# Minibinder replacements against ribonuclease P protein

The target was the ribonuclease P protein component of a Rhodothermaceae bacterium.

Target sequence: MGAAPVQRFPRSMRLKRRRLIRSLFDRSNPEVESVVTANIRILYRFVPRSATGTDAPVQVGFAPGRCRNAVQRNRLRRCMREAWRTHQYLINPKNFPSAESLILMILVRSPKHVEKLSKDIVQAMRSLSNRLNRYQEGVTSGP

Starting binder: MTLDELEDLIENKGLSLDEVEKAIREYARDNGLEWEPMKVAEEDGKIIWAFYFDSDEEPLFIYLSSNKKSRRFYNFEYIVI

Here is the predicted structure of the unmutated complex.
């Protein structure tokens, strides 16, 4: 067990259920939304918390996307996990709908610029945070 | 058959849908994978097929598109999860 950042990325936060993962890639599902940067797409939606099998308010997965090389895929996953772990404070569960969890997939669109990927992930996470805050504001300002 | 070999069989070959489907089934069989088609889009000019391959290790989607007029498949896209 290394002196790992893992302490801030518990197993309950890992998106593992195949049905949930597949739902994020269903292009016909209007509940799935995305934020996009040059090299990263985040696919996300809310699900009932019971569907996750945990009490975690957020579950995240990391998809290396179109990348043939297994060593490179593992490098991309490590990069995405570290960026998520260190910037997850940007996603505030207090704004979530009652009894729901956010599930998301961080997907690499282009693996060419791994050295810039971390910045792109953080930019995507900030965009997501802004989108989620606006969703909450829209709901409360509707009446 | 590996994912690279599947891509080599399909990409830029102008295969028919039947030929593509045969290659997909062989790939799934060789790797012991369950698979399922996902929503297909058909638009002016394009036919799009999506296939989800269920795997404990690295599940993936394969997206294939063709020119609607020729109905031949030239593009091969995939997303490893």
């Amino acid at each position: 067990m290394g002196a790992a950042p893992v302490q801030r990325f518990p197993r309950s936060m890992r998106l593992k259920r195949r049905r949930l993962i597949r739902s994020l890639f269903d292009r016909s599902n209007p509940e799935v939304e995305s934020v996009v940067t040059a090299n990263i797409r985040i696919l996300y939606r809310f699900v009932p918390r019971s569907a996750t099998g945990t009490d975690a308010p957020v579950q995240v997965g990391f998809a290396p996307g179109r990348c043939r090389n297994a060593v490179q895929r593992n490098r991309l996953r490590r990069c995405m996990r570290e960026a998520w772990r260190t910037h997850q404070y940007l996603i505030n569960p207090k704004n979530f709908p009652s009894a729901e969890s956010l599930i998301l997939m961080i997907l690499v669109r282009s693996p060419k610029h791994v050295e810039k990927l971390s910045k792109d992930i953080v930019q995507a996470m900030r965009s997501l945070s802004n989108r989620l805050n606006r969703y909450q504001e829209g709901v409360t300002s509707g009446p | 058959m590996t994912l690279d070999e599947l891509e080599d069989l399909i990409e830029n070959k102008g295969l028919s849908l039947d030929e593509v489907e045969k290659a997909i089934r062989e790939y799934a069989r060789d790797n012991g994978l369950e698979w399922e088609p996902m929503k297909v889009a058909e638009e002016d000019g394009k036919i799009i097929w999506a296939f989800y391959f269920d795997s404990d290790e690295e599940p993936l989607f394969i997206y294939l598109s063709s020119n609607k007029k020729s109905r031949r498949f030239y593009n091969f896209e995939y997303i490893v999860i």

All structures were modeled, so every effect on binding is a prediction and not a measurement.

## The binder's sheet and target R18 and R22

Candidate 1 combined E36Q, D54Y and I79N. Binder E36 and D54 had formed salt bridges with target R22 and R18, respectively, and I79 had rested against target F25 and L107. The replacements probably weakened predicted binding. No reliable pose emerged, perhaps because charge pairing and nonpolar contact were removed together.

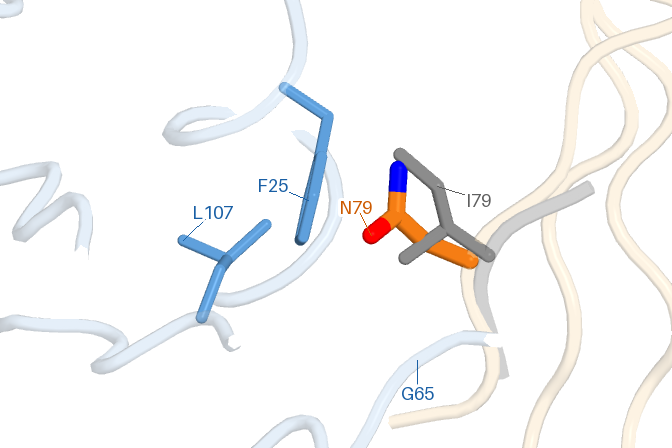
I79N near target F25, G65 and L107, with the old side chain gray, the new one orange and target residues blue. The close-ups each come from a single predicted structure, whose polar contacts are dashed; the text goes by what most predictions agree on, which may be fewer bonds.

Candidate 2 carried S55D, E57M and E77L. The backbone of binder S55 had hydrogen-bonded to target R18, E77 had grazed target R66, and E57 had no stable partner. The modeled complex seemed more loosely bound. Its pose was too uncertain to reveal a cause.

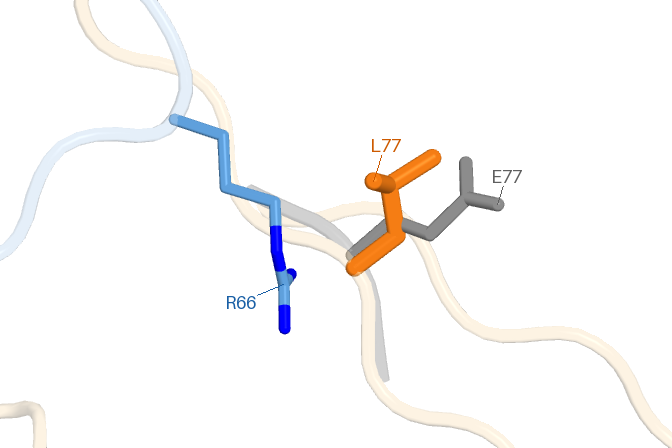
E77L near target R66, with the variant overlaid on the earlier design's pose.

Candidate 3 introduced E11Q, Y52K and E77D. Binder Y52 had lain against target R22, E77 had grazed target R66, and E11 had no lasting contact. In the predictions, this mutant looked like a step backward, and the starting design remained the best. It could not be placed reliably, and a lysine facing arginine may have been repelled.

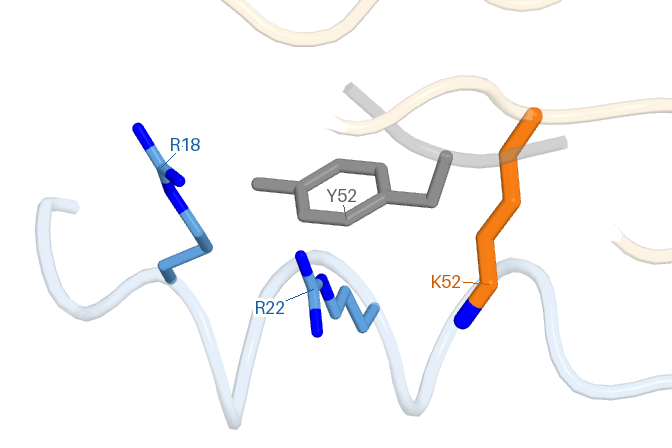
Y52K near target R18 and R22.

Candidate 4 combined M38Y, Y52F and F61V, at positions that had touched target D26, R22 and F25, respectively. It was predicted to bind far more avidly and became the best design so far. Binder F52 contacted target I21, R22 and F25, V61 retained target F25, and Y38 had no consistent partner. Binder A41 also reached target S28, I81 reached target I21, and E77 paired with target R27. Dropping a hydroxyl and trimming a neighboring side chain may have improved the nonpolar fit, although no replacement was tested alone.

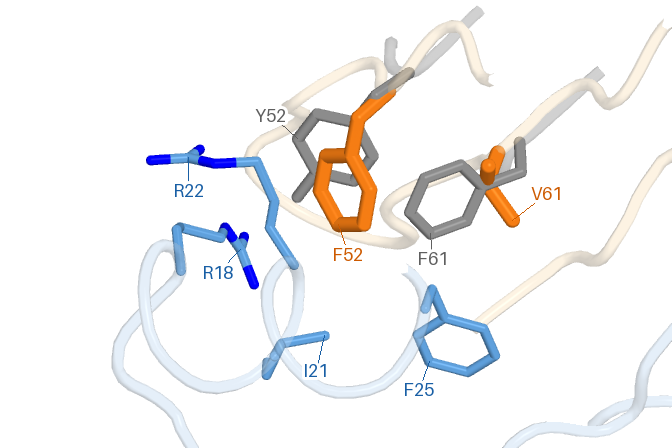
Y52F and F61V near target R18, I21, R22 and F25.

Candidate 5 added W49Y, D54E and V80A to that design. Binder W49 had no regular contact, D54 had touched target R18 and paired with R22, and V80 had rested on target P64 and R73. For predicted binding, the set was detrimental. Binder E54 paired with both R18 and R22 of the target, while A80 kept only a backbone hydrogen bond to target G65. Binder A41 and E58 lost contact with target S28 and R77, respectively, so reduced packing may have outweighed the extra charge pairing.

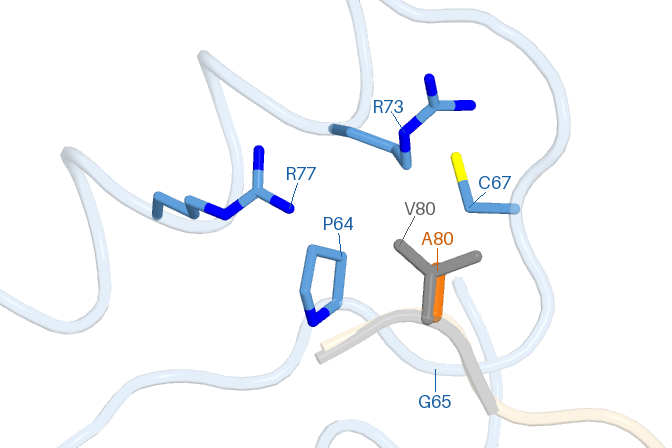
V80A near target P64, G65, C67, R73 and R77.

Candidate 6 carried F52K, D56A and P59K. Binder F52 had covered target I21, R22 and F25, while P59 had touched target R18 and D56 had only brushed it. These replacements sharply reduced predicted binding. No dependable pose was found, and exchanging the ring for a positive charge beside target R22 was one plausible cause.

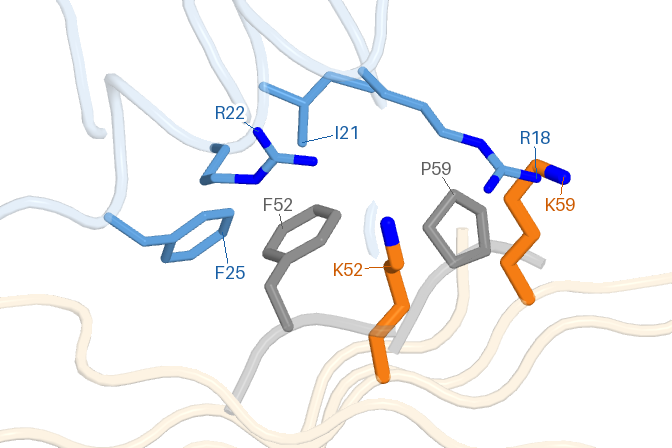
F52K and P59K near target R18, I21, R22 and F25.

Candidate 7 combined V40P, D54E and P59R. Binder V40 had skimmed target S28, D54 and P59 had touched target R18, and D54 had paired with target R22. The replacements probably made predicted binding much tighter, and all were carried forward into the new best design so far. Binder E54 paired with target R18, R59 leaned on target I21, and P40 still skimmed target S28. Binder E36 gained a salt bridge to target R18, and P37 and Y38 hydrogen-bonded to target R22, although E58 left target R73 and R77. Closer seating around target R22 may explain the gain, but D54E had also appeared in a losing candidate and could not be credited alone.

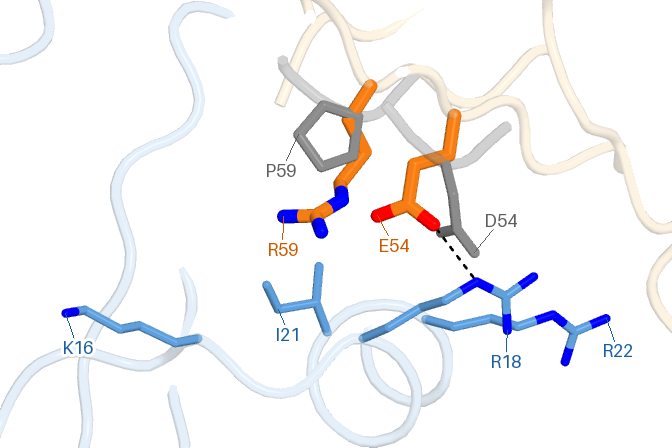
D54E and P59R near target K16, R18, I21 and R22.

## The acidic side chains and the terminal strand

Candidate 8 introduced E36A, Y63I and V80L. Binder E36 had paired with target R18, R19 and R22, Y63 had contacted target F25 and R27, and V80 had touched target P64 and R73. The modeled complex seemed more loosely bound. Binder A36 offered only a backbone hydrogen bond to target R22, I63 scarcely reached target R27, and L80 lost target P64. Removal of the salt bridges and of the tyrosine's ring and hydrogen bond likely contributed.

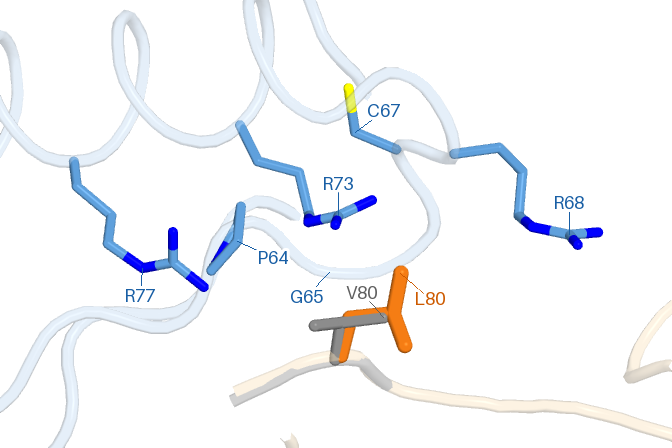
V80L near target P64, G65, C67, R68, R73 and R77.

Candidate 9 carried E7S, E36R and Y78E. Binder E7 and Y78 had both engaged target R66 and R68, and E36 had paired with target R18, R19 and R22. Computationally, the mutant looked like a setback. Binder S7 lost contact, R36 put a like charge beside target R22, and the backbone bond from binder V80 to target G65 disappeared. New salt bridges from binder E78 and D4 to target R66 apparently did not compensate.

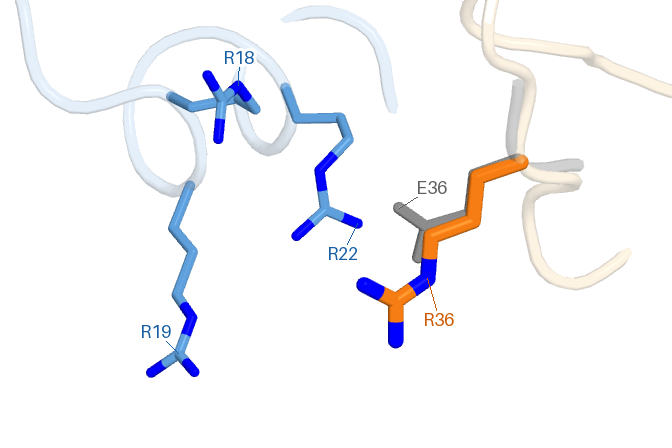
E36R near target R18, R19 and R22.

Candidate 10 combined L3S, D4E and E54D. Binder L3 had brushed target R68, D4 had formed a salt bridge with it, and E54 had paired with target R18. This variant was expected to bind far less avidly than the best design so far. Binder D54 preserved the pairing, but S3 lost contact and E4 hardly reached target R68. A weaker hold on that arginine may have mattered, though the contacts did not fully explain so large a drop.

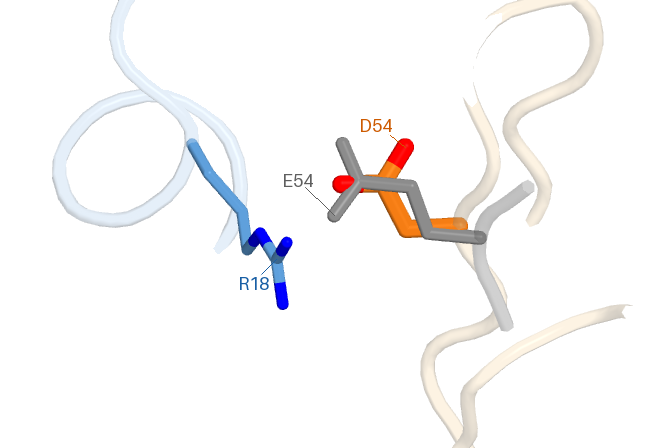
E54D near target R18.

Candidate 11 introduced L9A, P37A and V80A. Binder L9 had no stable partner, the P37 backbone had bonded to target R22, and V80 had rested on target P64 and R73. For predicted binding, the set was neutral, and it was not retained. Binder A37 and A80 kept the backbone hydrogen bonds to target R22 and G65, respectively, suggesting that these mattered more than the side chains removed.

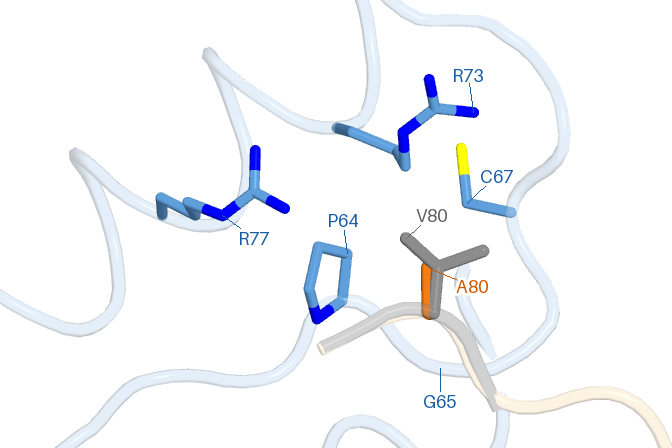
V80A near target P64, G65, C67, R73 and R77.

Candidate 12 carried K13G, Y27F and E43R. Of these binder residues, only E43 had a steady contact, a salt bridge with target R27. The replacements greatly reduced predicted binding. Binder R43 only grazed that arginine, and binder P37, Y38 and A41 lost contacts with target R22, F25 and R27, respectively. Charge reversal was a likely cause, although the other replacements could have affected the fold.

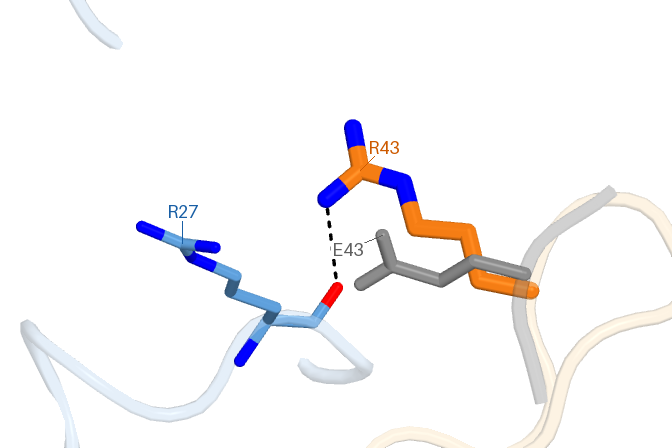
E43R near target R27, with the old binder overlaid on the new pose.

## The surface around target F25 and its flanking arginines

Candidate 13 combined P37Y, Y38I and Y63W. Binder P37 had hydrogen-bonded to target R22, while Y38 and Y63 had flanked target F25 and bonded to the backbones of target R22 and F25, respectively. The replacements probably left predicted binding much weaker. These hydrogen bonds all vanished, I38 missed target F25, and binder E43 and E77 no longer paired with target R27. Binder W63 still touched target F25 and R27, suggesting that ring contact alone could not hold this region.

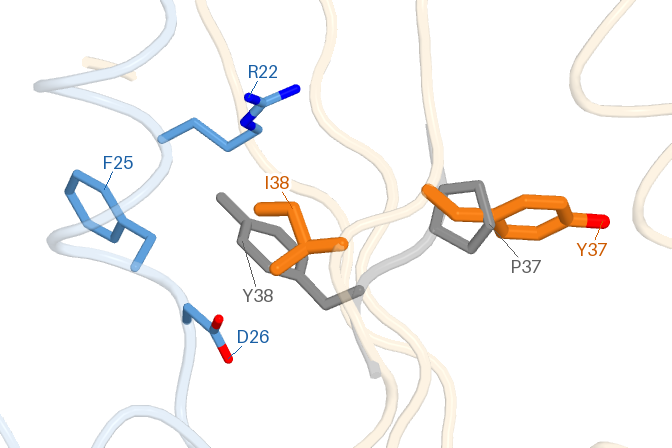
Y38I and P37Y near target R22, F25 and D26.

Candidate 14 introduced E36W, V80Y and I81Y. Binder E36 had paired with target R18, R19 and R22, V80 had touched target P64 and R73, and I81 had contacted target I21, F25 and M105. The modeled complex seemed far more loosely bound. Binder W36 merely lay against target R22, Y80 traded target P64 for C67, and Y81 traded target M105 for A63. Binder P37 and Y38 also lost their hydrogen bonds to target R22, so lost charge and added bulk may both have disturbed the fit.

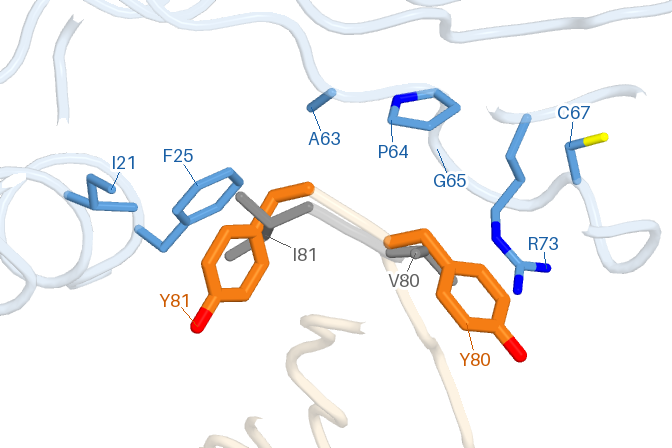
I81Y and V80Y near target I21, F25, A63, P64, G65, C67 and R73.

Candidate 15 carried K39N, F52E and I79F. Binder K39 had touched target S28, F52 had lain against target R18 and R22, and I79 had contacted target F25 and L107. The predicted result was a wash, and the mutant was set aside. Binder N39 made only glancing contact, E52 paired with target R22, and F79 reached target G65, L107, V108 and R109. These gains may have offset losses that included the backbone bond from binder V80 to target G65.

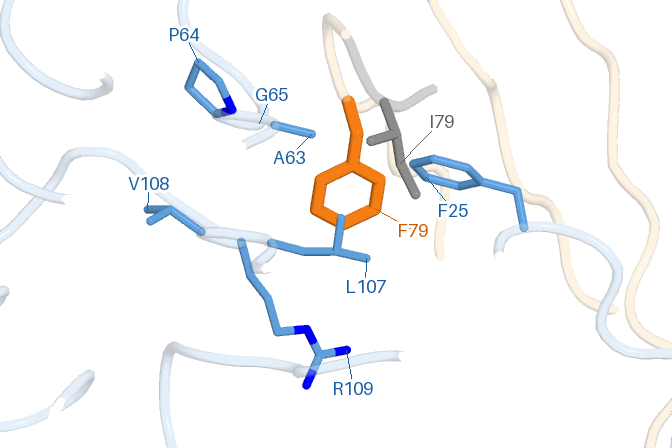
I79F near target F25, A63, P64, G65, L107, V108 and R109.

Candidate 16 combined E7F, E54K and E77A. Binder E7 had paired with target R66 and R68, E54 with target R18, and E77 with target R27. The variant was predicted to bind far less avidly than the best design so far. No credible pose remained, consistent with stripping negative charge from a surface facing arginines.

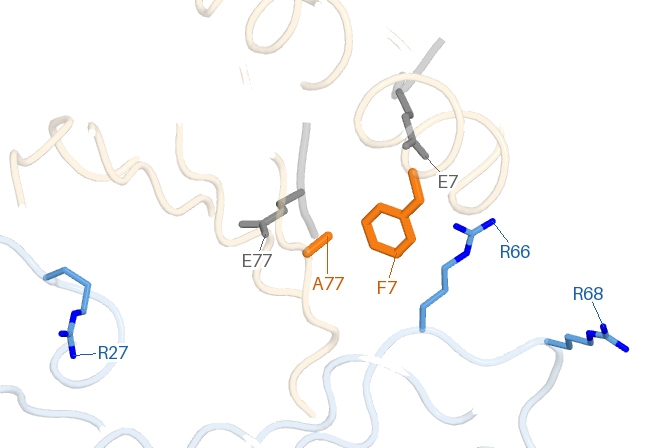
E77A and E7F near target R27, R66 and R68.

Candidate 17 introduced Y38F, K39Q and R59N. Binder Y38 had touched target R22, F25 and D26, K39 had touched target S28, and R59 had leaned on target I21. For predicted binding, the replacements were neutral, and none was kept. Binder F38 preserved the packing without the hydroxyl's hydrogen bond, while Q39 and N59 made only light contact. Renewed pairing of binder E58 with target R73 and R77 may have balanced salt bridges lost by binder E36 and E77.

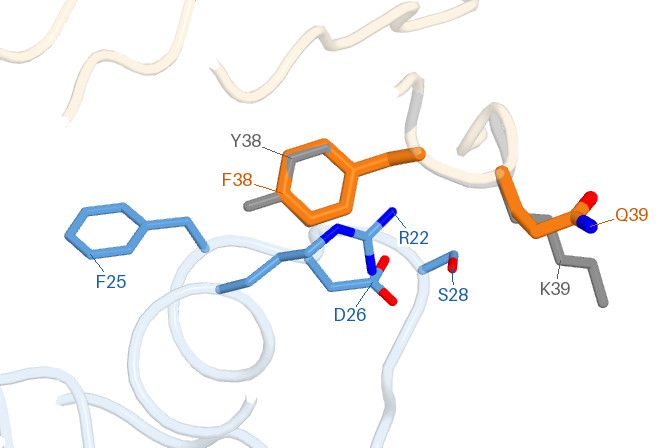
Y38F and K39Q near target R22, F25, D26 and S28.

Candidate 18 carried E21V, Y38M and V80A. Binder E21 had no persistent contact, Y38 had covered target R22, F25 and D26, and V80 had touched target P64 and R73. The replacements left predicted binding essentially as it was. Binder M38 reached the same residues as the tyrosine, and A80 kept the backbone bond to target G65, which probably accounted for the tolerance.

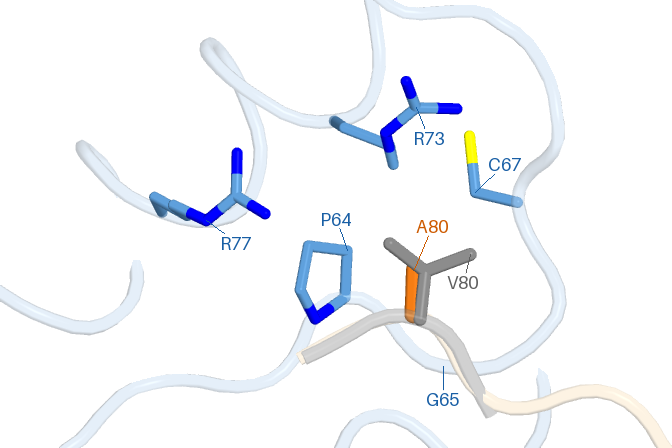
V80A near target P64, G65, C67, R73 and R77.

## The whole interface

The best design overall was candidate 7, carrying M38Y, V40P, Y52F, D54E, P59R and F61V. It had a confidently modeled interface and was predicted to bind far better than the starting design.

Final binder: MTLDELEDLIENKGLSLDEVEKAIREYARDNGLEWEPYKPAEEDGKIIWAFFFESDEERLVIYLSSNKKSRRFYNFEYIVI

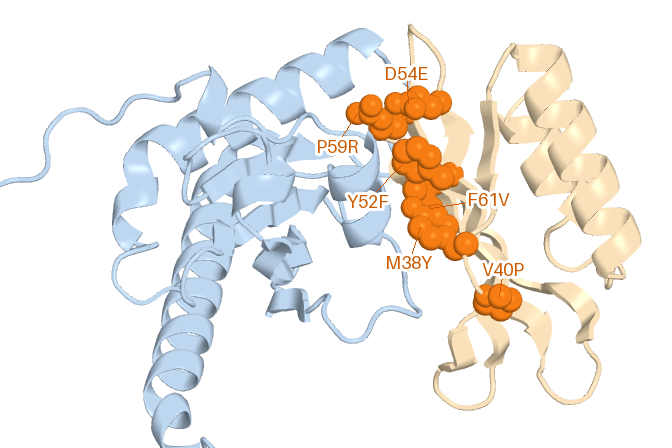
The final complex, with the target pale blue, the binder pale orange and side chains that differ from the start as orange spheres.

Because replacements came in groups, each positional preference is an inference. The predictions favored acidic binder residues facing the target's arginines: D4 and E7 toward R66 and R68, E36 and E54 toward R18 and its neighbors, and E43 and E77 toward R27. They also favored nonpolar contact around target I21 and F25, supplied by binder V61, I79 and I81, with tyrosines at binder positions 63 and 78 adding both packing and hydrogen bonds.

Binder position 38 accepted tyrosine, phenylalanine or methionine, each able to reach target F25, and position 52 accepted phenylalanine or glutamate opposite target R22. At binder positions 37 and 80, backbone hydrogen bonding seemed to matter more than the side chain, and alanine could suffice. The predictions disfavored candidates with positive charge at binder positions 36, 43, 52 or 54, and those with bulky aromatics at 36, 37, 80 or 81.